A nanobody against an HK97 gp10 family phage protein

The surface covered by this nanobody is an exposed loop and the neighbouring strands of an HK97 gp10 family phage protein from Clostridium, with helices along the border. All structures and outcomes here are computed rather than measured, with the effect of each mutation inferred from how well the predicted interface scores.

Target sequence: MKKRLAKKIEKMRRKKIHEALEMVLEINTTQVRSQELTGRKPTAFFSFSGHVADVDVSMYQNGWSFTRGAEGRWSAQAFLDHAGDMERLLKELANKKKELQDAGKM

Starting nanobody: QVQLQESGGGLVQAGGSLRLSCAASGRTSSIDNMGWFRKAPGKEREFVAAIQVQFDHPYYADSVKGRFAFSRDNAKNTVYLQMNSLKPEDTAVYYCVARIDYRESKDKYTMKLYWGQGTQVTVSS

Folding the sequences together gives this model.
């Protein structure tokens, strides 16, 4: 009984992580950008810290560069064992994606 | 909180080589990128080369790719820029720069740049 619940939780967690990563890919695309000219296009970063099961998504809405500061930076973090964390992260990220679409930035 | 000391500049003939050094001291553990910019008379400061510290990934301006090589000595907190096949267009003051970008809390981010004093590179034709 506990094994079935654990397996169901694992599948649900994996599905949500994939949804977050998919939105990161939609923001970035897979098109290679020049390192010198990362551009003014929105740039998102995704990480999963396995030792504490933490998902982090961050974004520079005006692009990343060596000298560009935190203007337009946004991030959200989710611990998989905190109820509601991943759902909140997905909602915030979807809202950010919509803001970028409405502004013509993606 | 980070001090940078550049060295290795000088006068060299076109086609020659120079190696720049930059020693970092202070609170260096928070540096996420470290690199080189240059300023020529009448031109704006421009990116040359840098390294992403966490993954040890160097990256370069298109104008120097294949000619310049970035390296790092972690034991000495020092980075190097090997400059080969130098051209008169490479004449500039070269600045070492360290970038610190960290998250203080969920909604608070700090980004700072620390610049060295600069070292002159002059390439004669």
């Amino acid at each position: 009984m506990k094994k079935r619940l654990a397996k169901k939780i694992e599948k649900m967690r994996r599905k949500k992580i994939h949804e977050a990563l998919e939105m990161v890919l939609e923001i970035n695309t897979t098109q290679v950008r020049s390192q010198e000219l990362t551009g003014r296009k929105p740039t998102a970063f995704f990480s999963f810290s396995g030792h504490v099961a933490d998902v982090d998504v961050s974004m520079y809405q005006n692009g990343w560069s060596f000298t560009r500061g935190a203007e337009g930076r946004w991030s959200a973090q989710a611990f998989l064992d905190h109820a509601g964390d991943m759902e909140r992260l997905l909602k915030e990220l979807a809202n950010k994606k919509k803001e970028l679409q409405d502004a013509g930035k993606m | 909180q980070v001090q940078l000391q550049e060295s290795g500049g000088g006068l060299v003939q076109a086609g020659g080589s120079l190696r720049l050094s930059c020693a970092a001291s202070g609170r260096t553990s928070s540096i996420d990128n470290m690199g080189w910019f240059r300023k020529a008379p009448g031109k704006e400061r421009e990116f040359v080369a840098a390294i992403q510290v966490q993954f040890d990934h160097p990256y370069y301006a298109d104008s120097v790719k294949g000619r310049f090589a970035f390296s790092r000595d972690n034991a000495k907190n020092t980075v190097y820029l090997q400059m080969n096949s130098l051209k008169p267009e490479d004449t500039a003051v070269y600045y070492c720069v360290a970038r610190i970008d960290y998250r203080e809390s969920k909604d608070k981010y700090t980004m700072k740049l620390y610049w060295g004093q600069g070292t002159q590179v002059t390439v004669s034709s």

Residues are numbered sequentially along each chain, not by an antibody convention. Mutations are always in the binder, and each design is made from and compared with the parent, the best design so far.

At the start, the target's loop residue Phe66 is surrounded by binder Asn33 in CDR1, framework Phe37, Ala50 in CDR2, and Val97, Arg99 and Leu113 in CDR3. Further along CDR3, Asp101 forms a salt bridge with target Arg73.

The first design, Tyr59Asn/Arg99Tyr/Arg103Ser/Lys106Gln, scores far below the parent. Arg99 packs against target Phe66 and hydrogen-bonds to its backbone, and tyrosine may be unable to do both. The CDR2 residue Tyr59 also gives up the ring that rests on target Gln35. The model cannot place this variant reliably, so its new contacts are unknown.

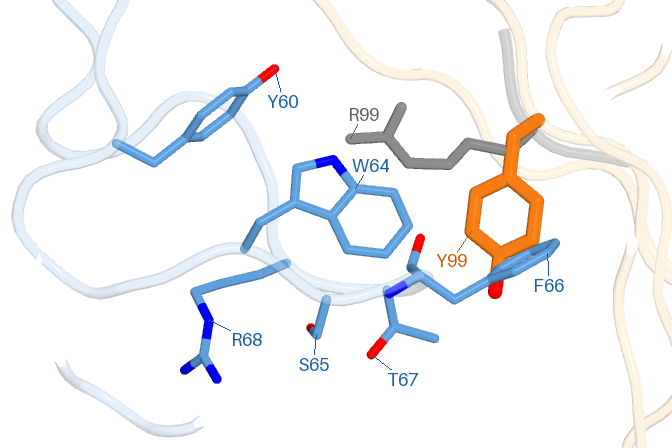
Arg99Tyr overlaid on the parent's pose near target Ser65, Phe66 and Thr67, with the old side chain gray, the new one orange and target residues blue. Here and below, any dashes link polar atoms that lie close in one sampled model; the discussion ignores those that don't recur across predictions.

With Lys106His/Tyr109Asp, both in CDR3, predicted binding is weaker. In the parent, Lys106 lies near the like-charged target Arg88, while Tyr109 packs on target Arg73 and hydrogen-bonds to Ser75. Histidine should ease the repulsion and aspartate might pair with Arg73, yet no dependable pose emerges. Losing the ring may cost more than the charge changes return.

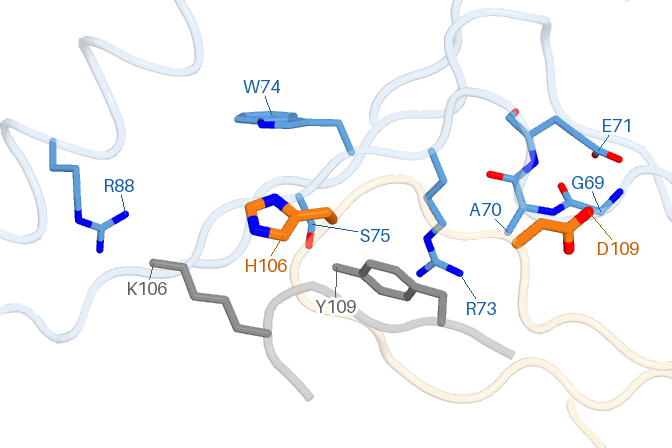
Tyr109Asp and Lys106His overlaid on the parent's pose, with target Arg73, Ser75 and Arg88.

Tyr59Phe/Leu113His makes predicted binding much weaker. The first mutation removes only a hydroxyl near target Gln35, while the second replaces a leucine lying against target Phe66 and Thr67 with a polar ring. The pose is uncertain, but histidine could be a poor partner for that largely nonpolar patch.

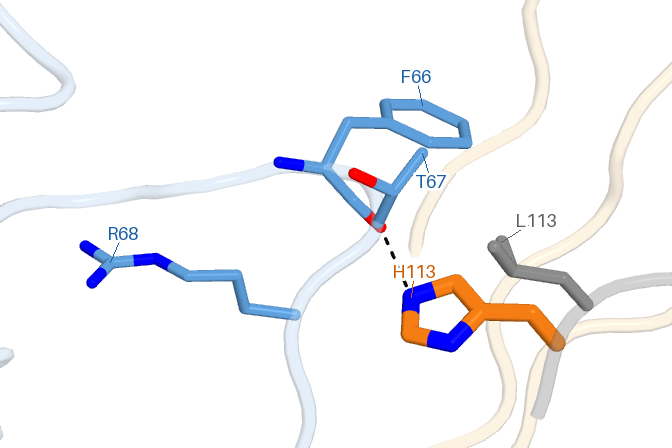
Leu113His beside target Phe66, Thr67 and Arg68.

Ala50Val/Tyr59Lys/Arg99Glu/Leu113Phe scores far below the parent. Three of these positions touch target Phe66. Valine and phenylalanine add bulk around it, and glutamate cannot donate the hydrogen bond that Arg99 offers its backbone. Crowding and the lost bond are both plausible causes, though there is no trustworthy pose to check.

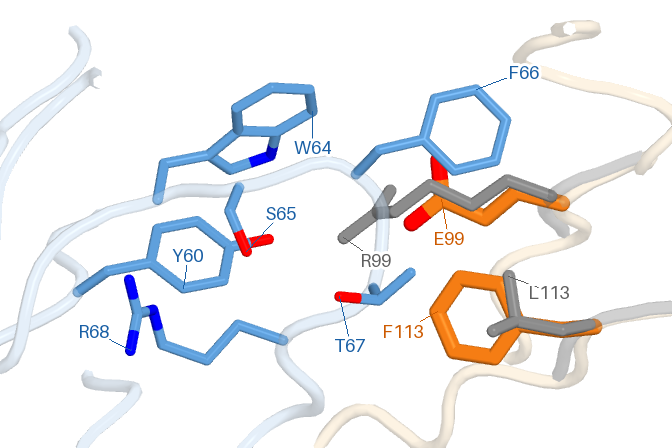
Arg99Glu and Leu113Phe overlaid on the parent's pose at the target loop from Trp64 to Arg68.

For Arg99His/Leu113Ile, predicted binding is again much weaker. Histidine has less reach than arginine toward the target's Phe66 backbone, and isoleucine, though as hydrophobic as leucine, branches closer to the main chain. The binding mode is unresolved, and either change could spoil the fit.

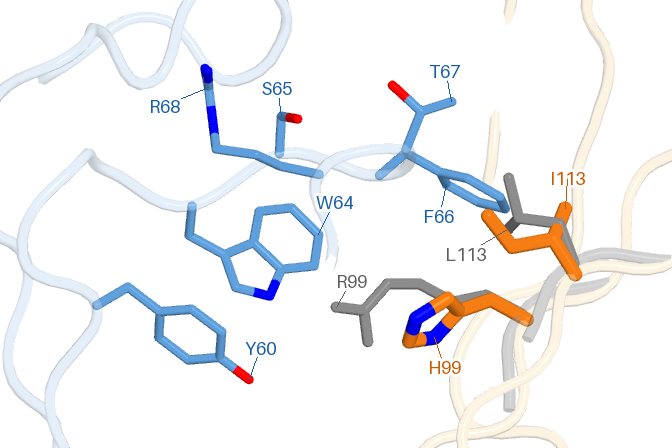
Arg99His and Leu113Ile overlaid on the parent's pose around target Phe66 and Thr67.

The design Asn33Leu/Arg103Tyr/Lys106Glu/Tyr109Lys scores below the parent. Asn33 borders target Phe66, and Arg103 in CDR3 only grazes target Ser75. Glutamate at 106 ought to suit target Arg88, but lysine at 109 puts a positive charge where a ring lay against target Arg73. That repulsion is one possible explanation, as the complex is not modelled with confidence.

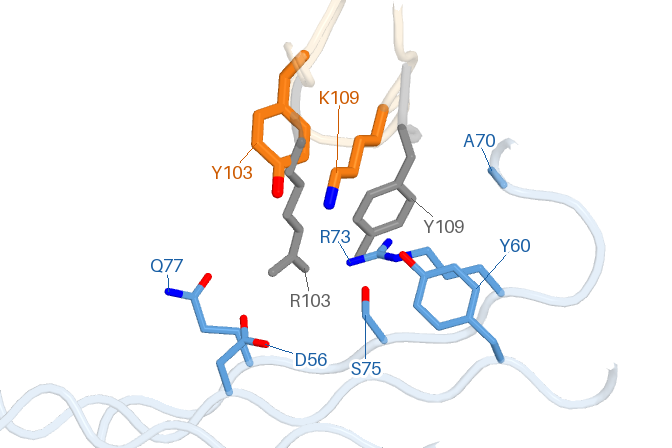
Tyr109Lys and Arg103Tyr near target Arg73 and Ser75.

Predicted binding becomes much weaker with Tyr59Arg/Lys106Trp. A long, charged side chain replaces the ring on target Gln35, and a bulky indole replaces the lysine near target Arg88. The variant has no settled placement, and the parent's contacts do not explain so large a drop.

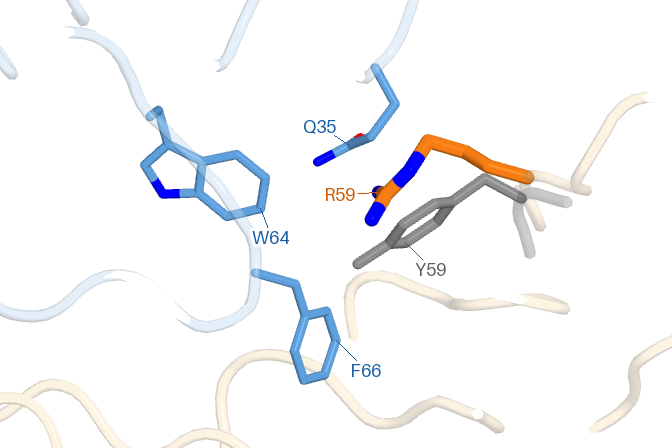
Tyr59Arg with target Gln35, Trp64 and Phe66.

Tyr59Phe/Leu113Met scores below the parent. It also lacks a reliable pose, but it falls less far than Tyr59Phe/Leu113His, from which it differs only at 113. A flexible, nonpolar methionine therefore seems better tolerated than histidine at the position facing target Phe66 and Thr67.

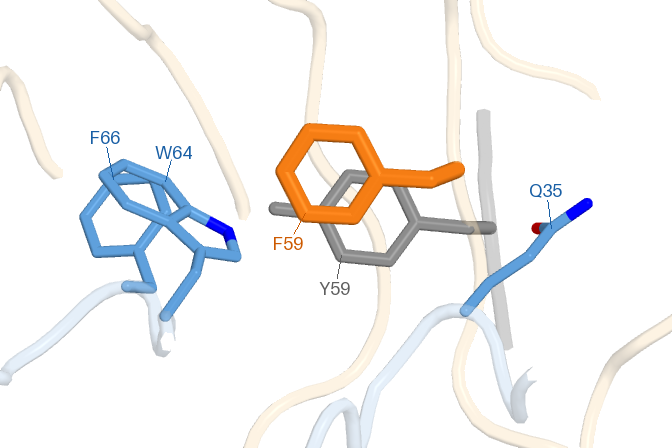
Tyr59Phe with target Gln35, Trp64 and Phe66.

Arg99Leu/Lys106Asp gives much weaker predicted binding. Leucine might still pack on target Phe66, but its side chain cannot hydrogen-bond to the backbone. Aspartate removes the like charge near target Arg88, yet the model finds no convincing complex. Aromatic, acidic and aliphatic replacements for Arg99 have all accompanied large losses, which suggests that its long reach and donor groups matter.

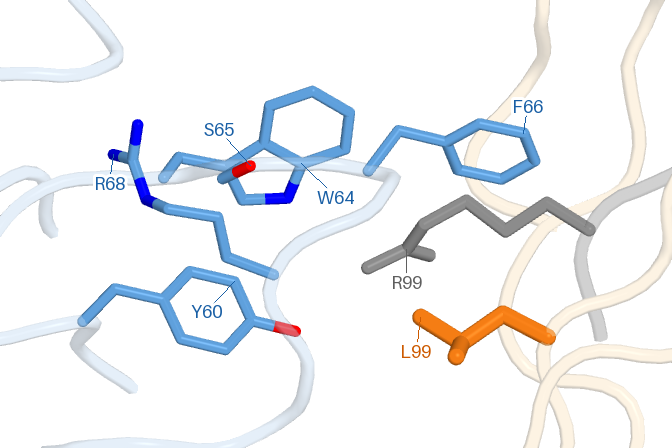
Arg99Leu beside target Trp64, Ser65 and Phe66.

Combining Gly35Asn/Pro58Ile/Arg103Met/Tyr109Trp yields a design that scores below the parent. Binder Gly35 in CDR1 just brushes target Phe66, and Pro58 in CDR2 has no consistent contact. Tryptophan keeps a ring at the position facing target Arg73, but a larger one. With the pose in doubt, added bulk cannot be separated from the backbone effects of replacing glycine and proline.

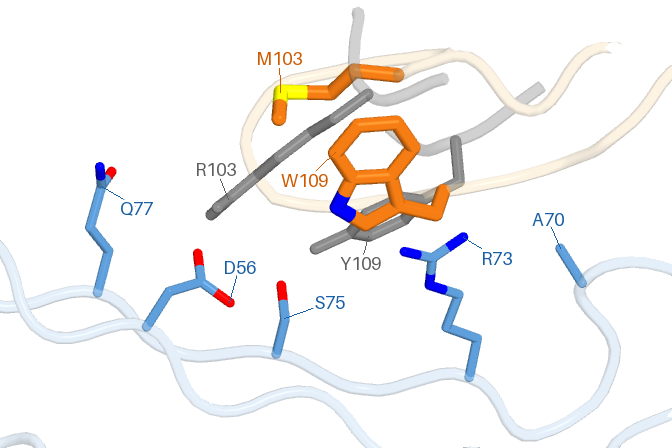
Tyr109Trp and Arg103Met overlaid on the parent's pose near target Arg73 and Ser75.

Tyr59His/Lys106Asp/Met111Gln/Leu113Val lands far below the parent. In CDR3, Met111 rests on target Gly69 and Leu113 on target Phe66 and Thr67. Making one polar and the other shorter could loosen the nonpolar cover over this loop, although the new arrangement cannot be determined.

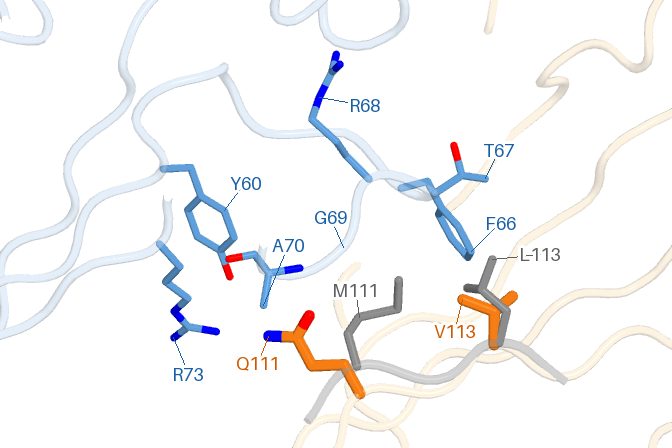
Met111Gln and Leu113Val overlaid on the parent's pose near target Phe66, Thr67 and Gly69.

With Met34Glu/Gly35Asp/Val97Thr/Leu113Ser, predicted binding is much weaker. All four positions touch target Phe66, the first two only lightly, and all become polar or charged. No credible pose results. A phenyl ring offers little to repay such groups for shedding water, and glutamate at the normally inward-facing position 34 may also disturb the nanobody's core.

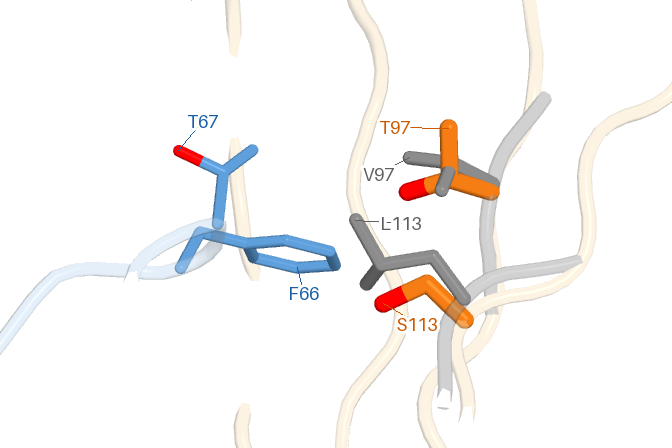
Leu113Ser and Val97Thr overlaid on the parent's pose beside target Phe66 and Thr67.

Pro58Gly/Tyr59Asp scores below the parent. Glycine should make CDR2 more flexible, and aspartate offers a small, charged group in place of the ring on target Gln35. Either could contribute, and the predicted placement is too uncertain to say which.

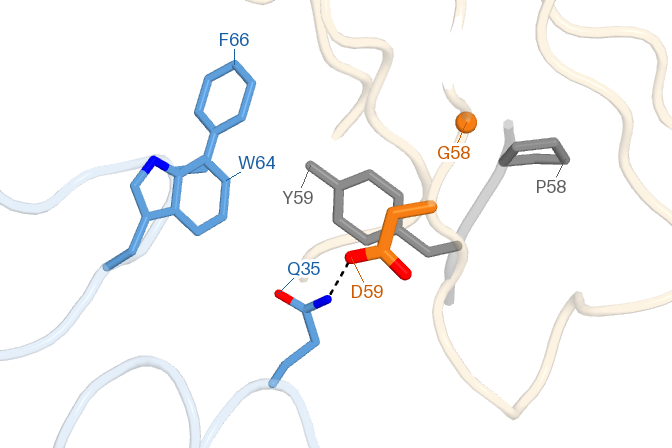
Tyr59Asp and Pro58Gly with target Gln35, Trp64 and Phe66.

For Asn33Asp/Tyr59Leu/Arg103Lys/Tyr109Phe, predicted binding is stronger, and this design becomes the parent. Asp33 keeps the contact with target Phe66 and now also packs on and hydrogen-bonds to target Trp64. Leu59 lies against Trp64 instead of Gln35, so this large side chain gains both polar and nonpolar partners. Lys103 hydrogen-bonds to target Ser75. Phe109 lacks the hydroxyl that bonded to Ser75, but stays on target Arg73 and adds packing on Trp74.

Unmutated binder residues shift as well. Asp32 forms a salt bridge with target Arg73, Gln52 packs on Trp64 and Phe55 on Phe45, while Asp101 loses a hydrogen bond to target Tyr60 and Met111 leaves Gly69. The gain probably reflects this broad resettling, and no one mutation can be credited with it.

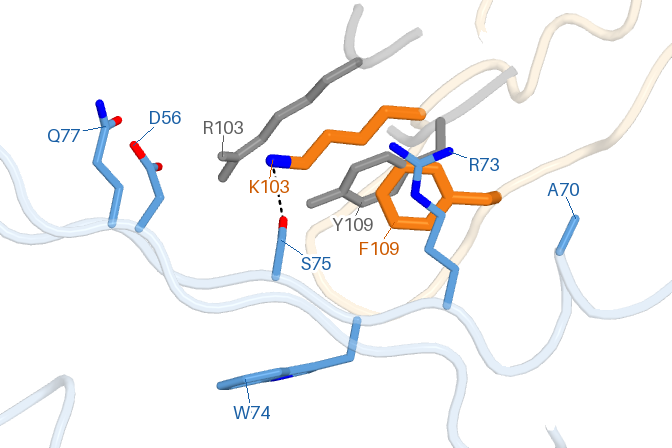
Tyr109Phe and Arg103Lys near target Arg73, Trp74 and Ser75.

Asp33Met/Gln52Ile scores far below this new parent. Both original residues contact target Trp64, and neither replacement side chain can make a comparable hydrogen bond. The model no longer places the binder securely, suggesting that hydrophobicity alone is not enough around this tryptophan.

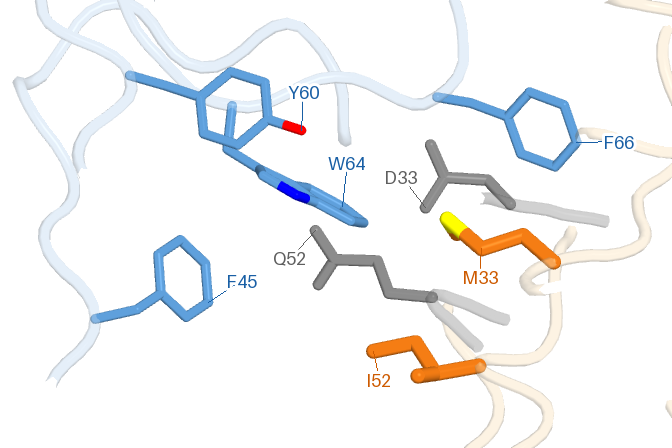
Asp33Met and Gln52Ile near target Phe45, Trp64 and Phe66.

Gly35Ser/Phe109Leu leads to much weaker predicted binding. Serine adds a side chain close to target Phe66, and leucine removes the flat face that lies on target Arg73 and Trp74. Aromatic rings pack well against arginine, so that loss may matter, but without a reliable pose crowding at 35 is just as possible.

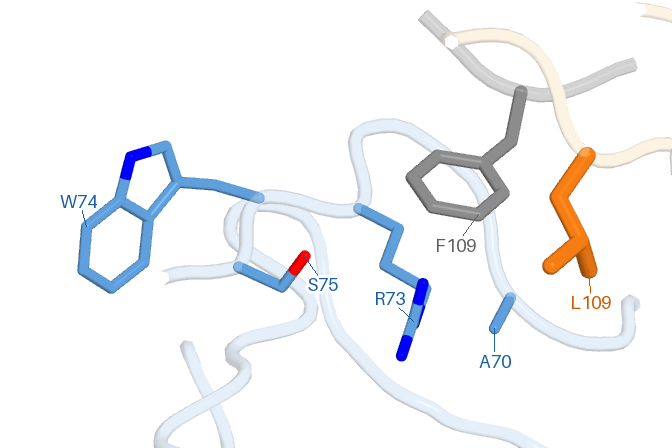
Phe109Leu with target Arg73, Trp74 and Ser75.

Phe55Thr/Lys106Asn scores above the parent and takes its place. In CDR2, the smaller Thr55 still packs on target Phe45. Lys106, in the parent's pose, has a backbone-to-backbone hydrogen bond with target Ser75 and a salt bridge with Glu92. Asn106 keeps the backbone bond, hydrogen-bonds to Glu92 and adds packing on target Ser75 and Ala76. The compact amide may sit more snugly against this strand, though its contribution cannot be separated from that of Thr55.

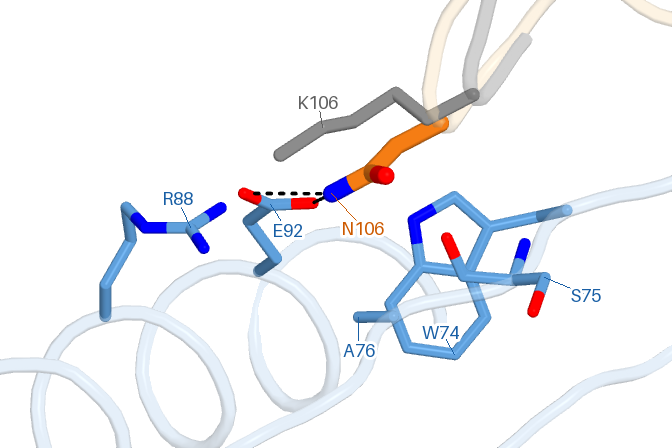
Lys106Asn with target Ser75, Ala76, Arg88 and Glu92.

Predicted binding is much weaker for Gly35Arg/Val97Thr/Asp101Ile/Asn106Pro. Isoleucine cannot keep Asp101's salt bridge with target Arg73. Proline has no backbone NH and no side-chain amide, putting the bonds to target Ser75 and Glu92 at risk. Arginine and threonine bring bulk and polarity to positions beside target Phe66. Any of these could explain why no clear pose is found.

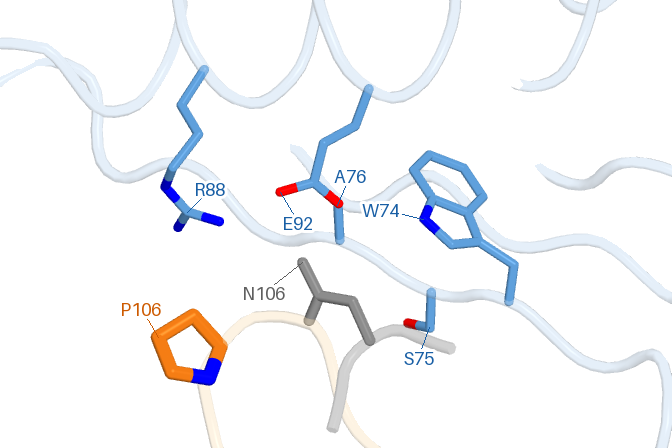
Asn106Pro overlaid on the parent's pose near target Ser75, Ala76 and Glu92.

Gln52Asp/Lys103Tyr scores far below the parent. Aspartate shortens the side chain that packs on target Trp64 and adds a negative charge at a site already served by binder Asp33. Lys103 by now only skims target Ser75, so its contacts explain little. The pose is uncertain, and a poorer fit at Trp64 remains a tentative explanation.

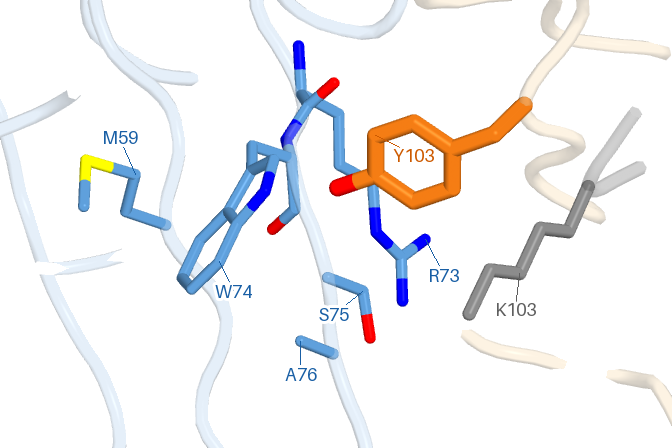
Lys103Tyr overlaid on the parent's pose near target Arg73, Trp74 and Ser75.

The best design overall carries Asn33Asp/Phe55Thr/Tyr59Leu/Arg103Lys/Lys106Asn/Tyr109Phe. Its predicted binding is much stronger than that of the starting nanobody, and its interface is modelled with moderate confidence.

Final nanobody: QVQLQESGGGLVQAGGSLRLSCAASGRTSSIDDMGWFRKAPGKEREFVAAIQVQTDHPLYADSVKGRFAFSRDNAKNTVYLQMNSLKPEDTAVYYCVARIDYKESNDKFTMKLYWGQGTQVTVSS

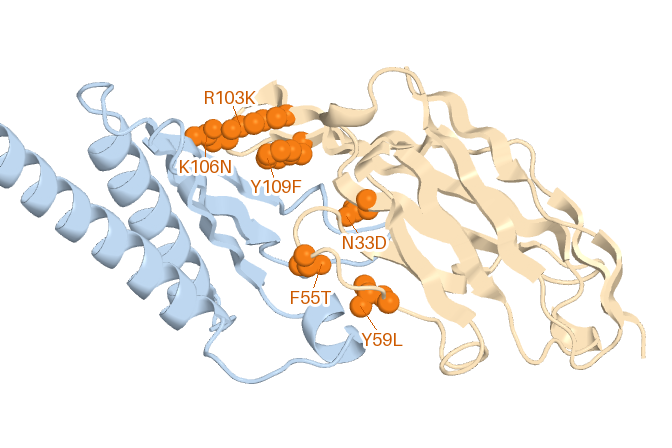
The whole final complex, with the target pale blue, the binder pale orange and side chains that differ from the start as orange spheres.

The predictions favor a binder that encloses target Phe66 in a close-fitting, mostly nonpolar pocket, here made by Phe37, Phe47, Ala50, Val97 and Leu113, with Met111 against target Thr67. They favor arginine at 99, which in the best design hydrogen-bonds to the backbone of target Ser65, Phe66 and Arg68. Target Trp64 appears to want a hydrogen-bond acceptor, Asp33, together with packing from Gln52 and Leu59, while Gln54 and Thr55 cover target Phe45.

At target Arg73, the preferred arrangement is two acidic partners, Asp32 and Asp101, and a modestly sized aromatic ring, Phe109. Beside it, the small polar Asn106 pairs with target Ser75 and bonds to Glu92, and binder Asp107 forms a salt bridge with target Lys96. Since every design changes several residues, these preferences are inferences from combinations. The predictions argue against replacing Arg99, adding bulk at Gly35, putting polar groups at 97 or 113, losing the ring at 109, and making the partners of target Trp64 purely hydrophobic.